# Designing an antibody Fv against an HMA domain

The surface covered by this antibody Fv takes in a loop carrying a Cys-x-x-Cys motif, the helix that follows it, and neighbouring patches on either side. It belongs to an HMA domain-containing protein from Actinomycetes.

Target sequence: MSETTTYTVTGMTCEHCAASVTEEISELAGVEGVDVVVETGAVTVTSAAPLDESAVRAAVEEAGYALA

Starting Fv: VH: QVQLVQSGAEVKKPGASVKVSCKASGYTFTDYDINWVRQATGQGLEWMGWIWRSGRYTGYAQKFQGRVTMTRNTSISTAYMELSSLRSEDTAVYYCARFYFEGRIDYFDYWGQGTTVTVSS VL: QSVLTQPPSVSAAPGQKVTISCSGSSSLIGRNSVSWYQQLPGTAPKLLIYDNNKRPSGIPDRFSGSKSGTSATLGITGLQTGDEADYYCGTSNSNPDDAYVFGGGTKLTVL

Predicted starting complex, target first:
């Protein structure tokens, strides 16, 4: 069963920002999809099992943004 | 020296496809994305789309959705743009451009020389 | 569709100063940095100004940029006949179907 979790990411202003966040989160184990809406900061992650929020936070910070 | 060298001019009939290549040198190809921009004679610059530095993500302008495919081959440092179902309105010069992105700063710092595509019946 | 508005043309005599404006919405030009590109006749565009007001190496300081609110301005002083070109502003956008936007371009004539 896939899990879906939506995070709020601050600091994104462009679609290139979205690609950077997608890349970092997609490298986490078990991630099956990432959908980013820059205008709202919504980042929806589909994964095989629930993700560790601290891992998601680290990935977002590696891309240069912040998890709210 | 960073260079982007594009394939030569093309003449096509309506309904055909064209694939333009853009060979990069002088930098680490996988550190940058490539965007494609076209310009009809006497007109402005028109953004067509991009391909992310890994090749895994693309974005296309609404006008070209369903007709454009952007790819890259990292082993030969080459990006490609393929436009199908060509019409006379697609007659233009097609540019590839390297896109720099760090934080909130972005720009096209190097451009290919342009590839003229002429679509005529 | 997001729009950056530039005057279609500007002109001035050699040695004088000209400015070229670029305006857009707060969600476009107000949120993202502006770049300027010079396109000399028959050539590819070339980066002239980035991050609103910075010059890449090799661009003389008579080219300047600024941004205030939803308006950006390219300034050129000491005009030379070799500055005759088309000038475009550009900025990134938050719309996946329109991820980068160029202005319509401004033709500079040096009289």

Nothing here was measured: the structures were predicted, and every effect on binding was a computational judgement of the modelled interface. Antibody residues are marked HC (heavy chain) or LC (light chain) and numbered sequentially along each chain. Unmarked residues are the target's.

## 1. HC positions 52, 57 and 104

The first variant put histidine in place of HC Trp52, phenylalanine in place of HC Tyr57 and tyrosine in place of HC Arg104. The tryptophan had covered Ala19 and Ser20 and hydrogen-bonded to Glu23, HC Tyr57 had rested on Thr22 and Glu23, and the arginine had grazed Gly11 and Thr13.

It ranked lower than the start. No reliable pose emerged, so poorer coverage of the helix is only a possible reason.

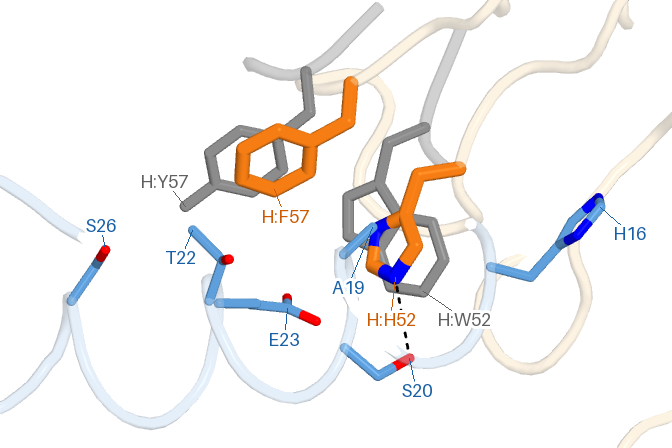
Histidine and phenylalanine at HC 52 and 57 near Ala19, Ser20, Thr22 and Glu23, with old side chains gray, new ones orange and target residues blue. Dashes in these pictures mark polar contacts in a single prediction; only those that persist from model to model count as bonds in the text.

## 2. HC positions 50 and 99

Glutamine went in place of HC Trp50 and asparagine in place of HC Phe99. Both original rings had leaned on His16.

Predicted binding was greatly reduced, and the complex could not be modelled confidently. Small amides probably could not replace the aromatic surface around the histidine.

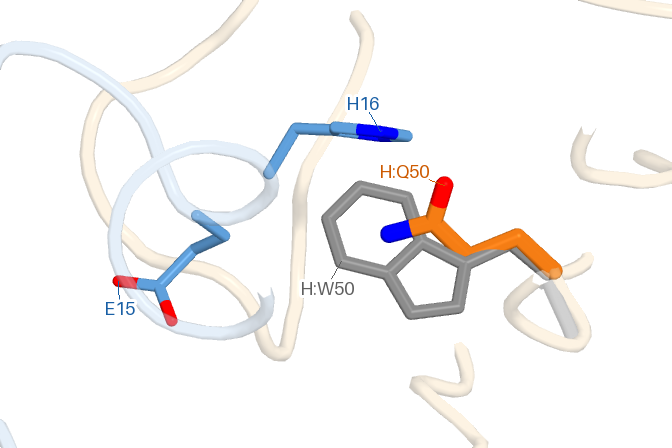
Glutamine at HC 50 beside Glu15 and His16, overlaid on the earlier pose.

## 3. HC positions 50 and 54, LC position 31

This variant had tyrosine in place of HC Trp50, lysine in place of HC Ser54 and tryptophan in place of LC Arg31. HC Trp50 had contacted His16, the serine had skimmed Glu23, and the arginine had lain on Thr13 while hydrogen-bonding to the Met12 backbone.

It ranked lower, with no dependable structure to show which substitution mattered.

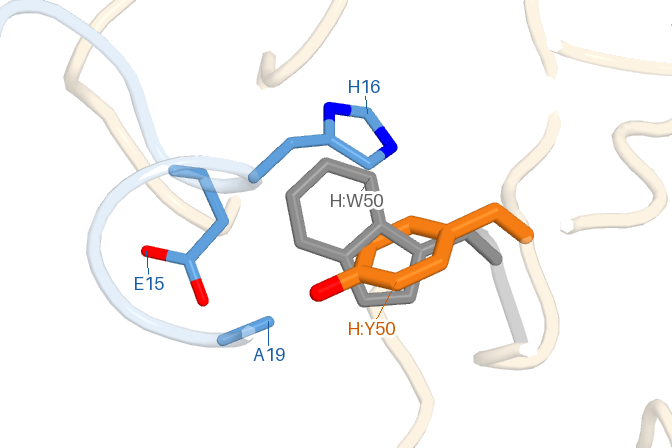
Tyrosine at HC 50 with Glu15, His16 and Ala19.

## 4. HC position 53, LC position 96

Next came tyrosine in place of HC Arg53, the salt-bridge partner of Glu23, and isoleucine in place of LC Pro96, which had sat against Glu15.

The variant ranked far lower, and its placement was uncertain. Losing the charge or the proline's restraint on CDR-L3 may have contributed.

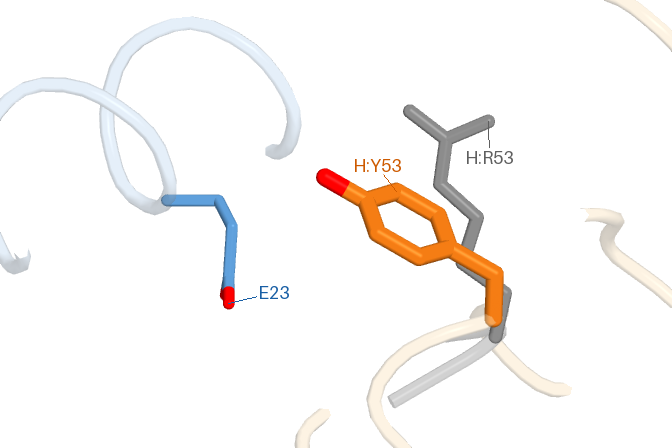
Tyrosine at HC 53 near Glu23.

## 5. HC positions 33 and 50, LC position 31

The substitutions were leucine in place of HC Asp33, tyrosine in place of HC Trp50 and glycine in place of LC Arg31. The aspartate had brushed His16, the tryptophan had packed against it, and the arginine had held Met12 and Thr13.

Predicted binding was essentially unchanged, and the start was retained. HC Tyr50 kept the His16 contact and hydrogen-bonded to Glu15, while LC Ser92 bonded to His16. These gains may have offset the glycine's minimal contact and the loss of the HC Arg53 salt bridge.

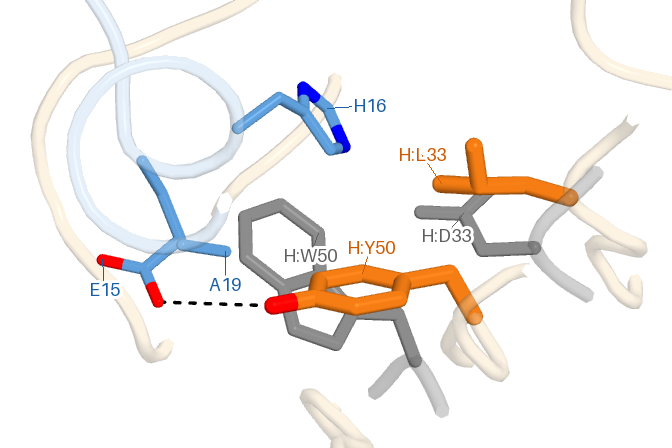
Tyrosine at HC 50 and leucine at HC 33 with Glu15, His16 and Ala19.

## 6. HC position 53, LC position 93

Asparagine in place of HC Arg53 was paired with tyrosine in place of LC Asn93. The old residues had supplied the Glu23 salt bridge and a main-chain hydrogen bond with Glu15, respectively.

Predicted binding was sharply reduced. Without a trustworthy pose, the cause remained unclear.

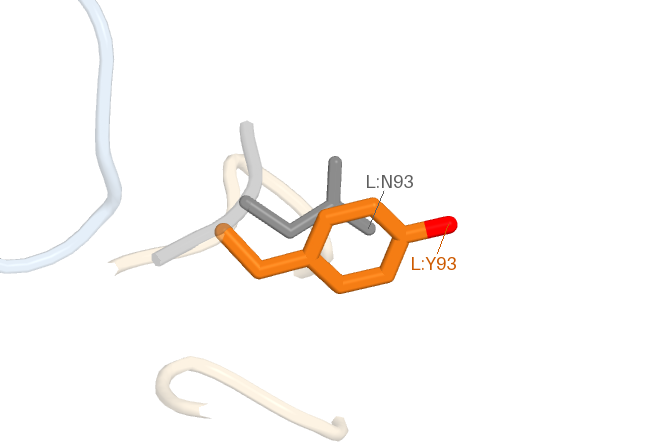
Tyrosine at LC 93, with no target residue close enough to draw.

## 7. HC position 53, LC positions 94 and 95

Here lysine stood in place of HC Arg53, tyrosine in place of LC Ser94 and arginine in place of LC Asn95. HC Arg53 had paired with Glu23, the serine had touched Val38 and hydrogen-bonded to Glu39, and the asparagine had just reached Glu15.

The variant ranked about level and was not kept. The tyrosine preserved the serine's contacts, but the lysine found no steady partner and LC Asn32 let go of Thr13. New contacts, including LC Arg31 with the Val38 backbone, perhaps compensated.

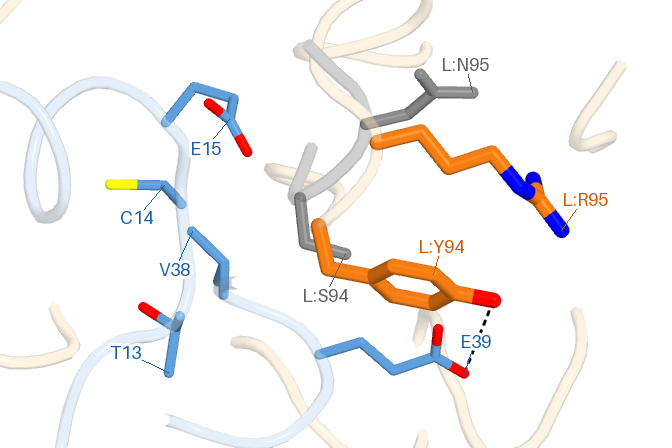
Tyrosine at LC 94 and arginine at LC 95 near Glu15, Val38 and Glu39.

## 8. HC position 103, LC position 96

Tyrosine went in place of HC Gly103, which had only grazed Tyr65, and histidine in place of LC Pro96, which had rested on Glu15.

Predicted binding improved, making this the best design so far. HC Tyr103 packed against Gly64 and LC Ser94 engaged Thr13, while the histidine merely brushed Glu39. The Glu23 salt bridge and the main-chain bond to Glu15 disappeared. Extra surface from CDR-H3 plausibly helped, though neither substitution was tested alone. Both were carried forward.

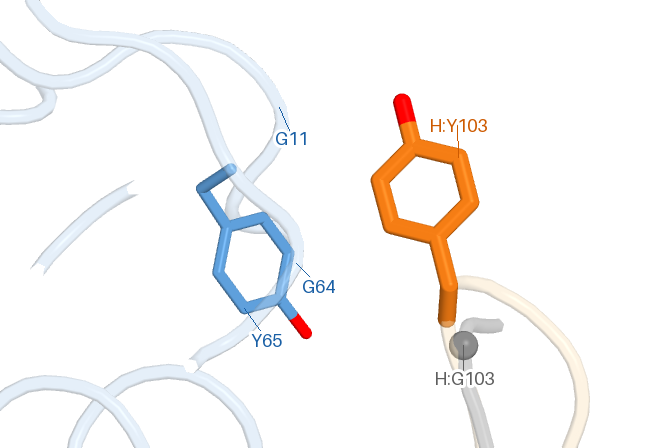
Tyrosine at HC 103 with Gly11, Gly64 and Tyr65.

## 9. HC positions 57 and 99

This variant carried histidine in place of HC Tyr57, which had contacted Thr22, and serine in place of HC Phe99, a neighbour of His16.

It ranked far below the best design so far and gave no reliable pose. Serine may have left a gap beside His16, although the other substitution could also have mattered.

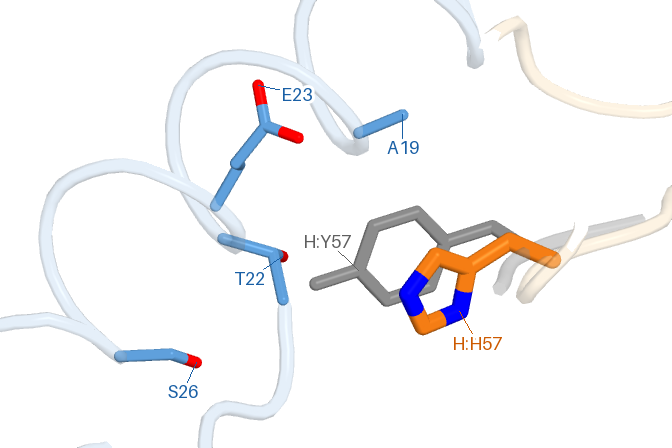
Histidine at HC 57 near Ala19, Thr22 and Glu23, overlaid on the earlier pose.

## 10. HC position 99, LC position 95

Asparagine was tried in place of HC Phe99, with lysine in place of LC Asn95. The originals had packed against His16 and Glu39, respectively.

Predicted binding was reduced. HC Asn99 and HC Asp106 both hydrogen-bonded to His16, while the lysine made only glancing contacts. Polar bonds were apparently a poor trade for the ring, perhaps because burying polar groups means stripping away their water.

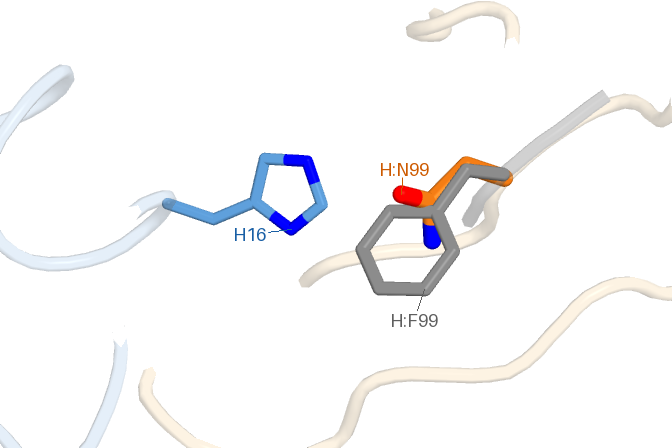
Asparagine at HC 99 beside His16.

## 11. HC positions 52 and 104, LC position 29

Tyrosine went in place of HC Trp52, isoleucine in place of HC Arg104 and phenylalanine in place of LC Ile29. The tryptophan had spanned His16, Ala19, Ser20 and Glu23, the arginine had skimmed Gly11 and Thr13, and LC Ile29 had lacked any steady contact.

This combination ranked lower. HC Tyr52 stayed on the helix without the Glu23 hydrogen bond. HC Ile104 settled on Gly11 and Thr13, while HC Phe101 left Cys14 and HC Tyr103 moved from Gly64 to Gly11. Either the missing bond or the shifted CDR-H3 contacts could have been responsible.

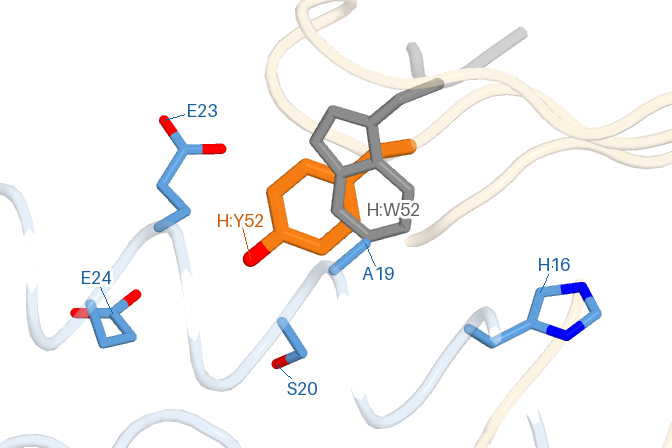
Tyrosine at HC 52 with His16, Ala19, Ser20 and Glu23.

## 12. HC positions 35, 99 and 101

Serines went in place of HC Asn35 and HC Phe99, and alanine in place of HC Phe101. All had bordered His16, the asparagine only lightly, and HC Phe101 had also covered Cys14 and Cys17.

A large reduction in predicted binding followed, with no convincing pose. Removing both rings probably emptied the pocket around His16.

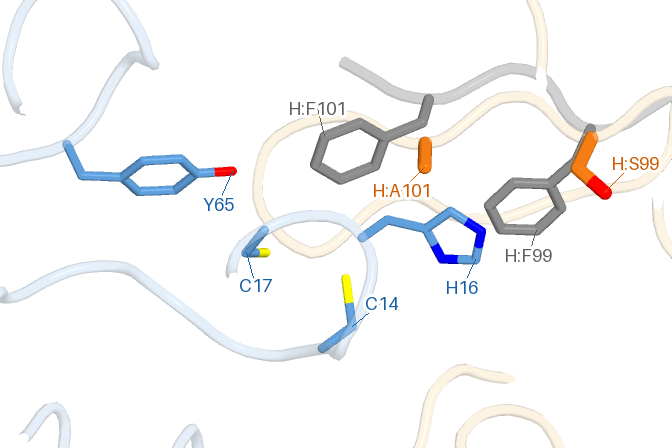
Alanine at HC 101 and serine at HC 99 near Cys14, His16 and Cys17, overlaid on the earlier pose.

## 13. HC positions 52 and 101, LC position 96

Tyrosines went in place of HC Trp52 and HC Phe101, and proline in place of LC His96. The tryptophan had lain along the helix and bonded to Glu23, the phenylalanine had covered Cys14, His16 and Cys17, and the histidine had grazed Glu39.

The variant ranked far higher and became the best design so far. HC Tyr52 now hydrogen-bonded to Glu23, HC Tyr101 packed against His16 and Cys17, and the proline returned to Glu15. HC Arg53 regained its salt bridge and HC Asn35 bonded to His16, although LC Asn32 released Thr13. Since HC Tyr52 also appeared in variant 11, the benefit probably depended on the accompanying substitutions. All three were carried forward.

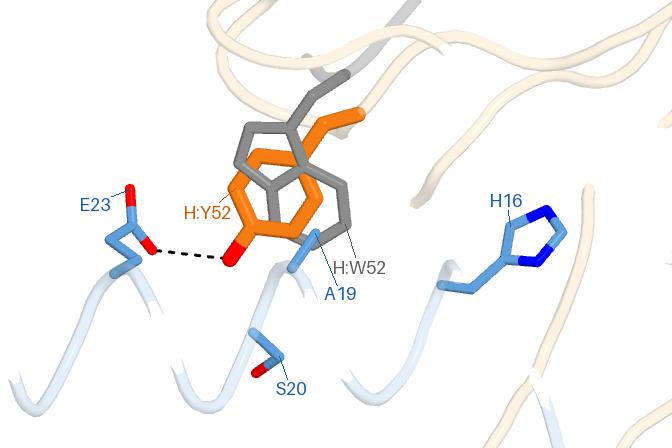
Tyrosine at HC 52 alongside His16, Ala19, Ser20 and Glu23.

## 14. LC positions 92, 93 and 94

CDR-L3 received prolines in place of LC Ser92 and LC Asn93, and tyrosine in place of LC Ser94. The first two had met Thr13 and Cys14, the asparagine faintly, while the third had rested on Val38 and Glu39.

Predicted binding was greatly reduced. The tyrosine added contacts with Met12 and Thr13, but LC Pro92 lost Cys14. Glu23 traded its bonds with HC Tyr52 and HC Arg53 for a salt bridge with HC Arg56. Variant 7 had tolerated LC Tyr94, so loop distortion by the adjacent prolines is the likelier cause.

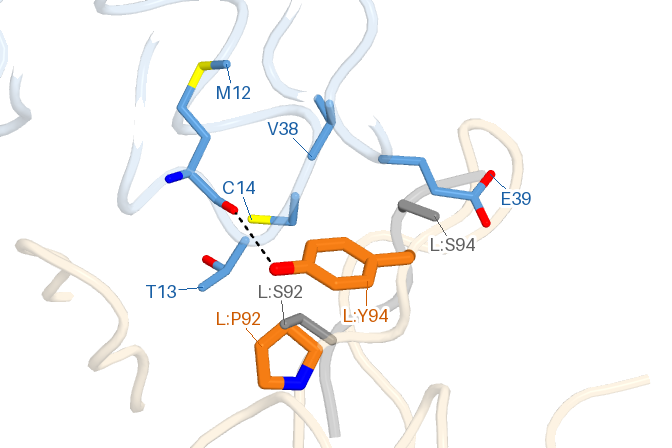
Tyrosine at LC 94 and proline at LC 92 near Met12, Thr13, Cys14, Val38 and Glu39.

## 15. HC position 103, LC position 31

Serine went in place of HC Tyr103, which had hydrogen-bonded to Thr10 and covered Thr10, Gly11 and Tyr65. Lysine went in place of LC Arg31, which had bonded to the Met12 and Val38 backbones.

The variant ranked far lower. The serine only skimmed the target, and the lysine bonded to the Glu39 backbone instead. Both may have mattered, since serine lacks the ring's reach and lysine bridges separate backbone groups less readily than arginine.

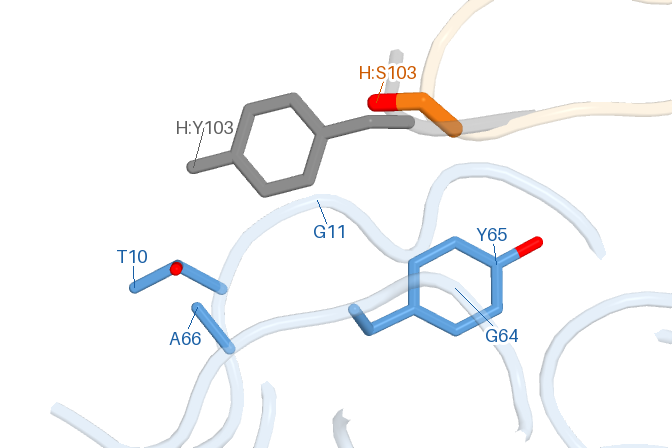
Serine at HC 103 with Thr10, Gly11, Gly64 and Tyr65.

## What this target wants from a binder

Variant 13 was the best overall and ranked far higher than the start. It differed from the start only by tyrosines at HC 52, 101 and 103.

Final Fv: VH: QVQLVQSGAEVKKPGASVKVSCKASGYTFTDYDINWVRQATGQGLEWMGWIYRSGRYTGYAQKFQGRVTMTRNTSISTAYMELSSLRSEDTAVYYCARFYYEYRIDYFDYWGQGTTVTVSS VL: QSVLTQPPSVSAAPGQKVTISCSGSSSLIGRNSVSWYQQLPGTAPKLLIYDNNKRPSGIPDRFSGSKSGTSATLGITGLQTGDEADYYCGTSNSNPDDAYVFGGGTKLTVL

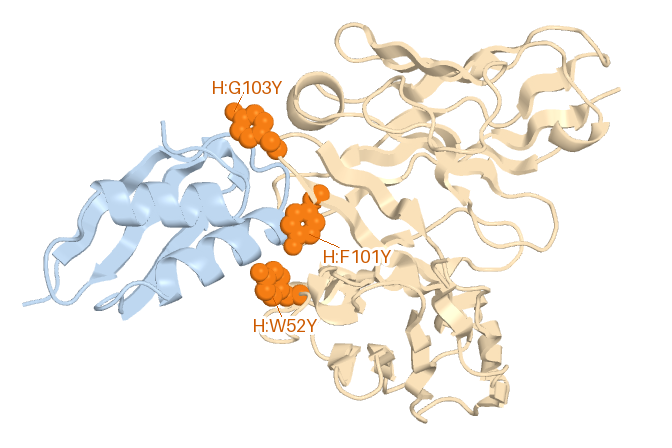
The final complex, with the target pale blue, the binder pale orange and side chains that differ from the start as orange spheres.

The predictions favor aromatic rings around His16, supplied by HC Trp50, HC Phe99 and HC Tyr101, with a hydrogen bond from HC Asn35. Along the helix, they favor HC Tyr52 and HC Tyr57 over Ala19, Ser20 and Thr22. HC Tyr52 and HC Arg53 engaged Glu23, although some variants lost that salt bridge without ranking lower.

At the edges, the preferred arrangement had a large ring at HC 103 reaching Thr10, Gly11 and Tyr65, LC Arg31 bonding to the target backbone, and LC Pro96 against Glu15.

The predictions argue against small polar residues at HC 99, shrinking HC 101 or 103, and paired prolines at LC 92 and 93. Every variant combined substitutions, so these preferences for individual positions remain inferences.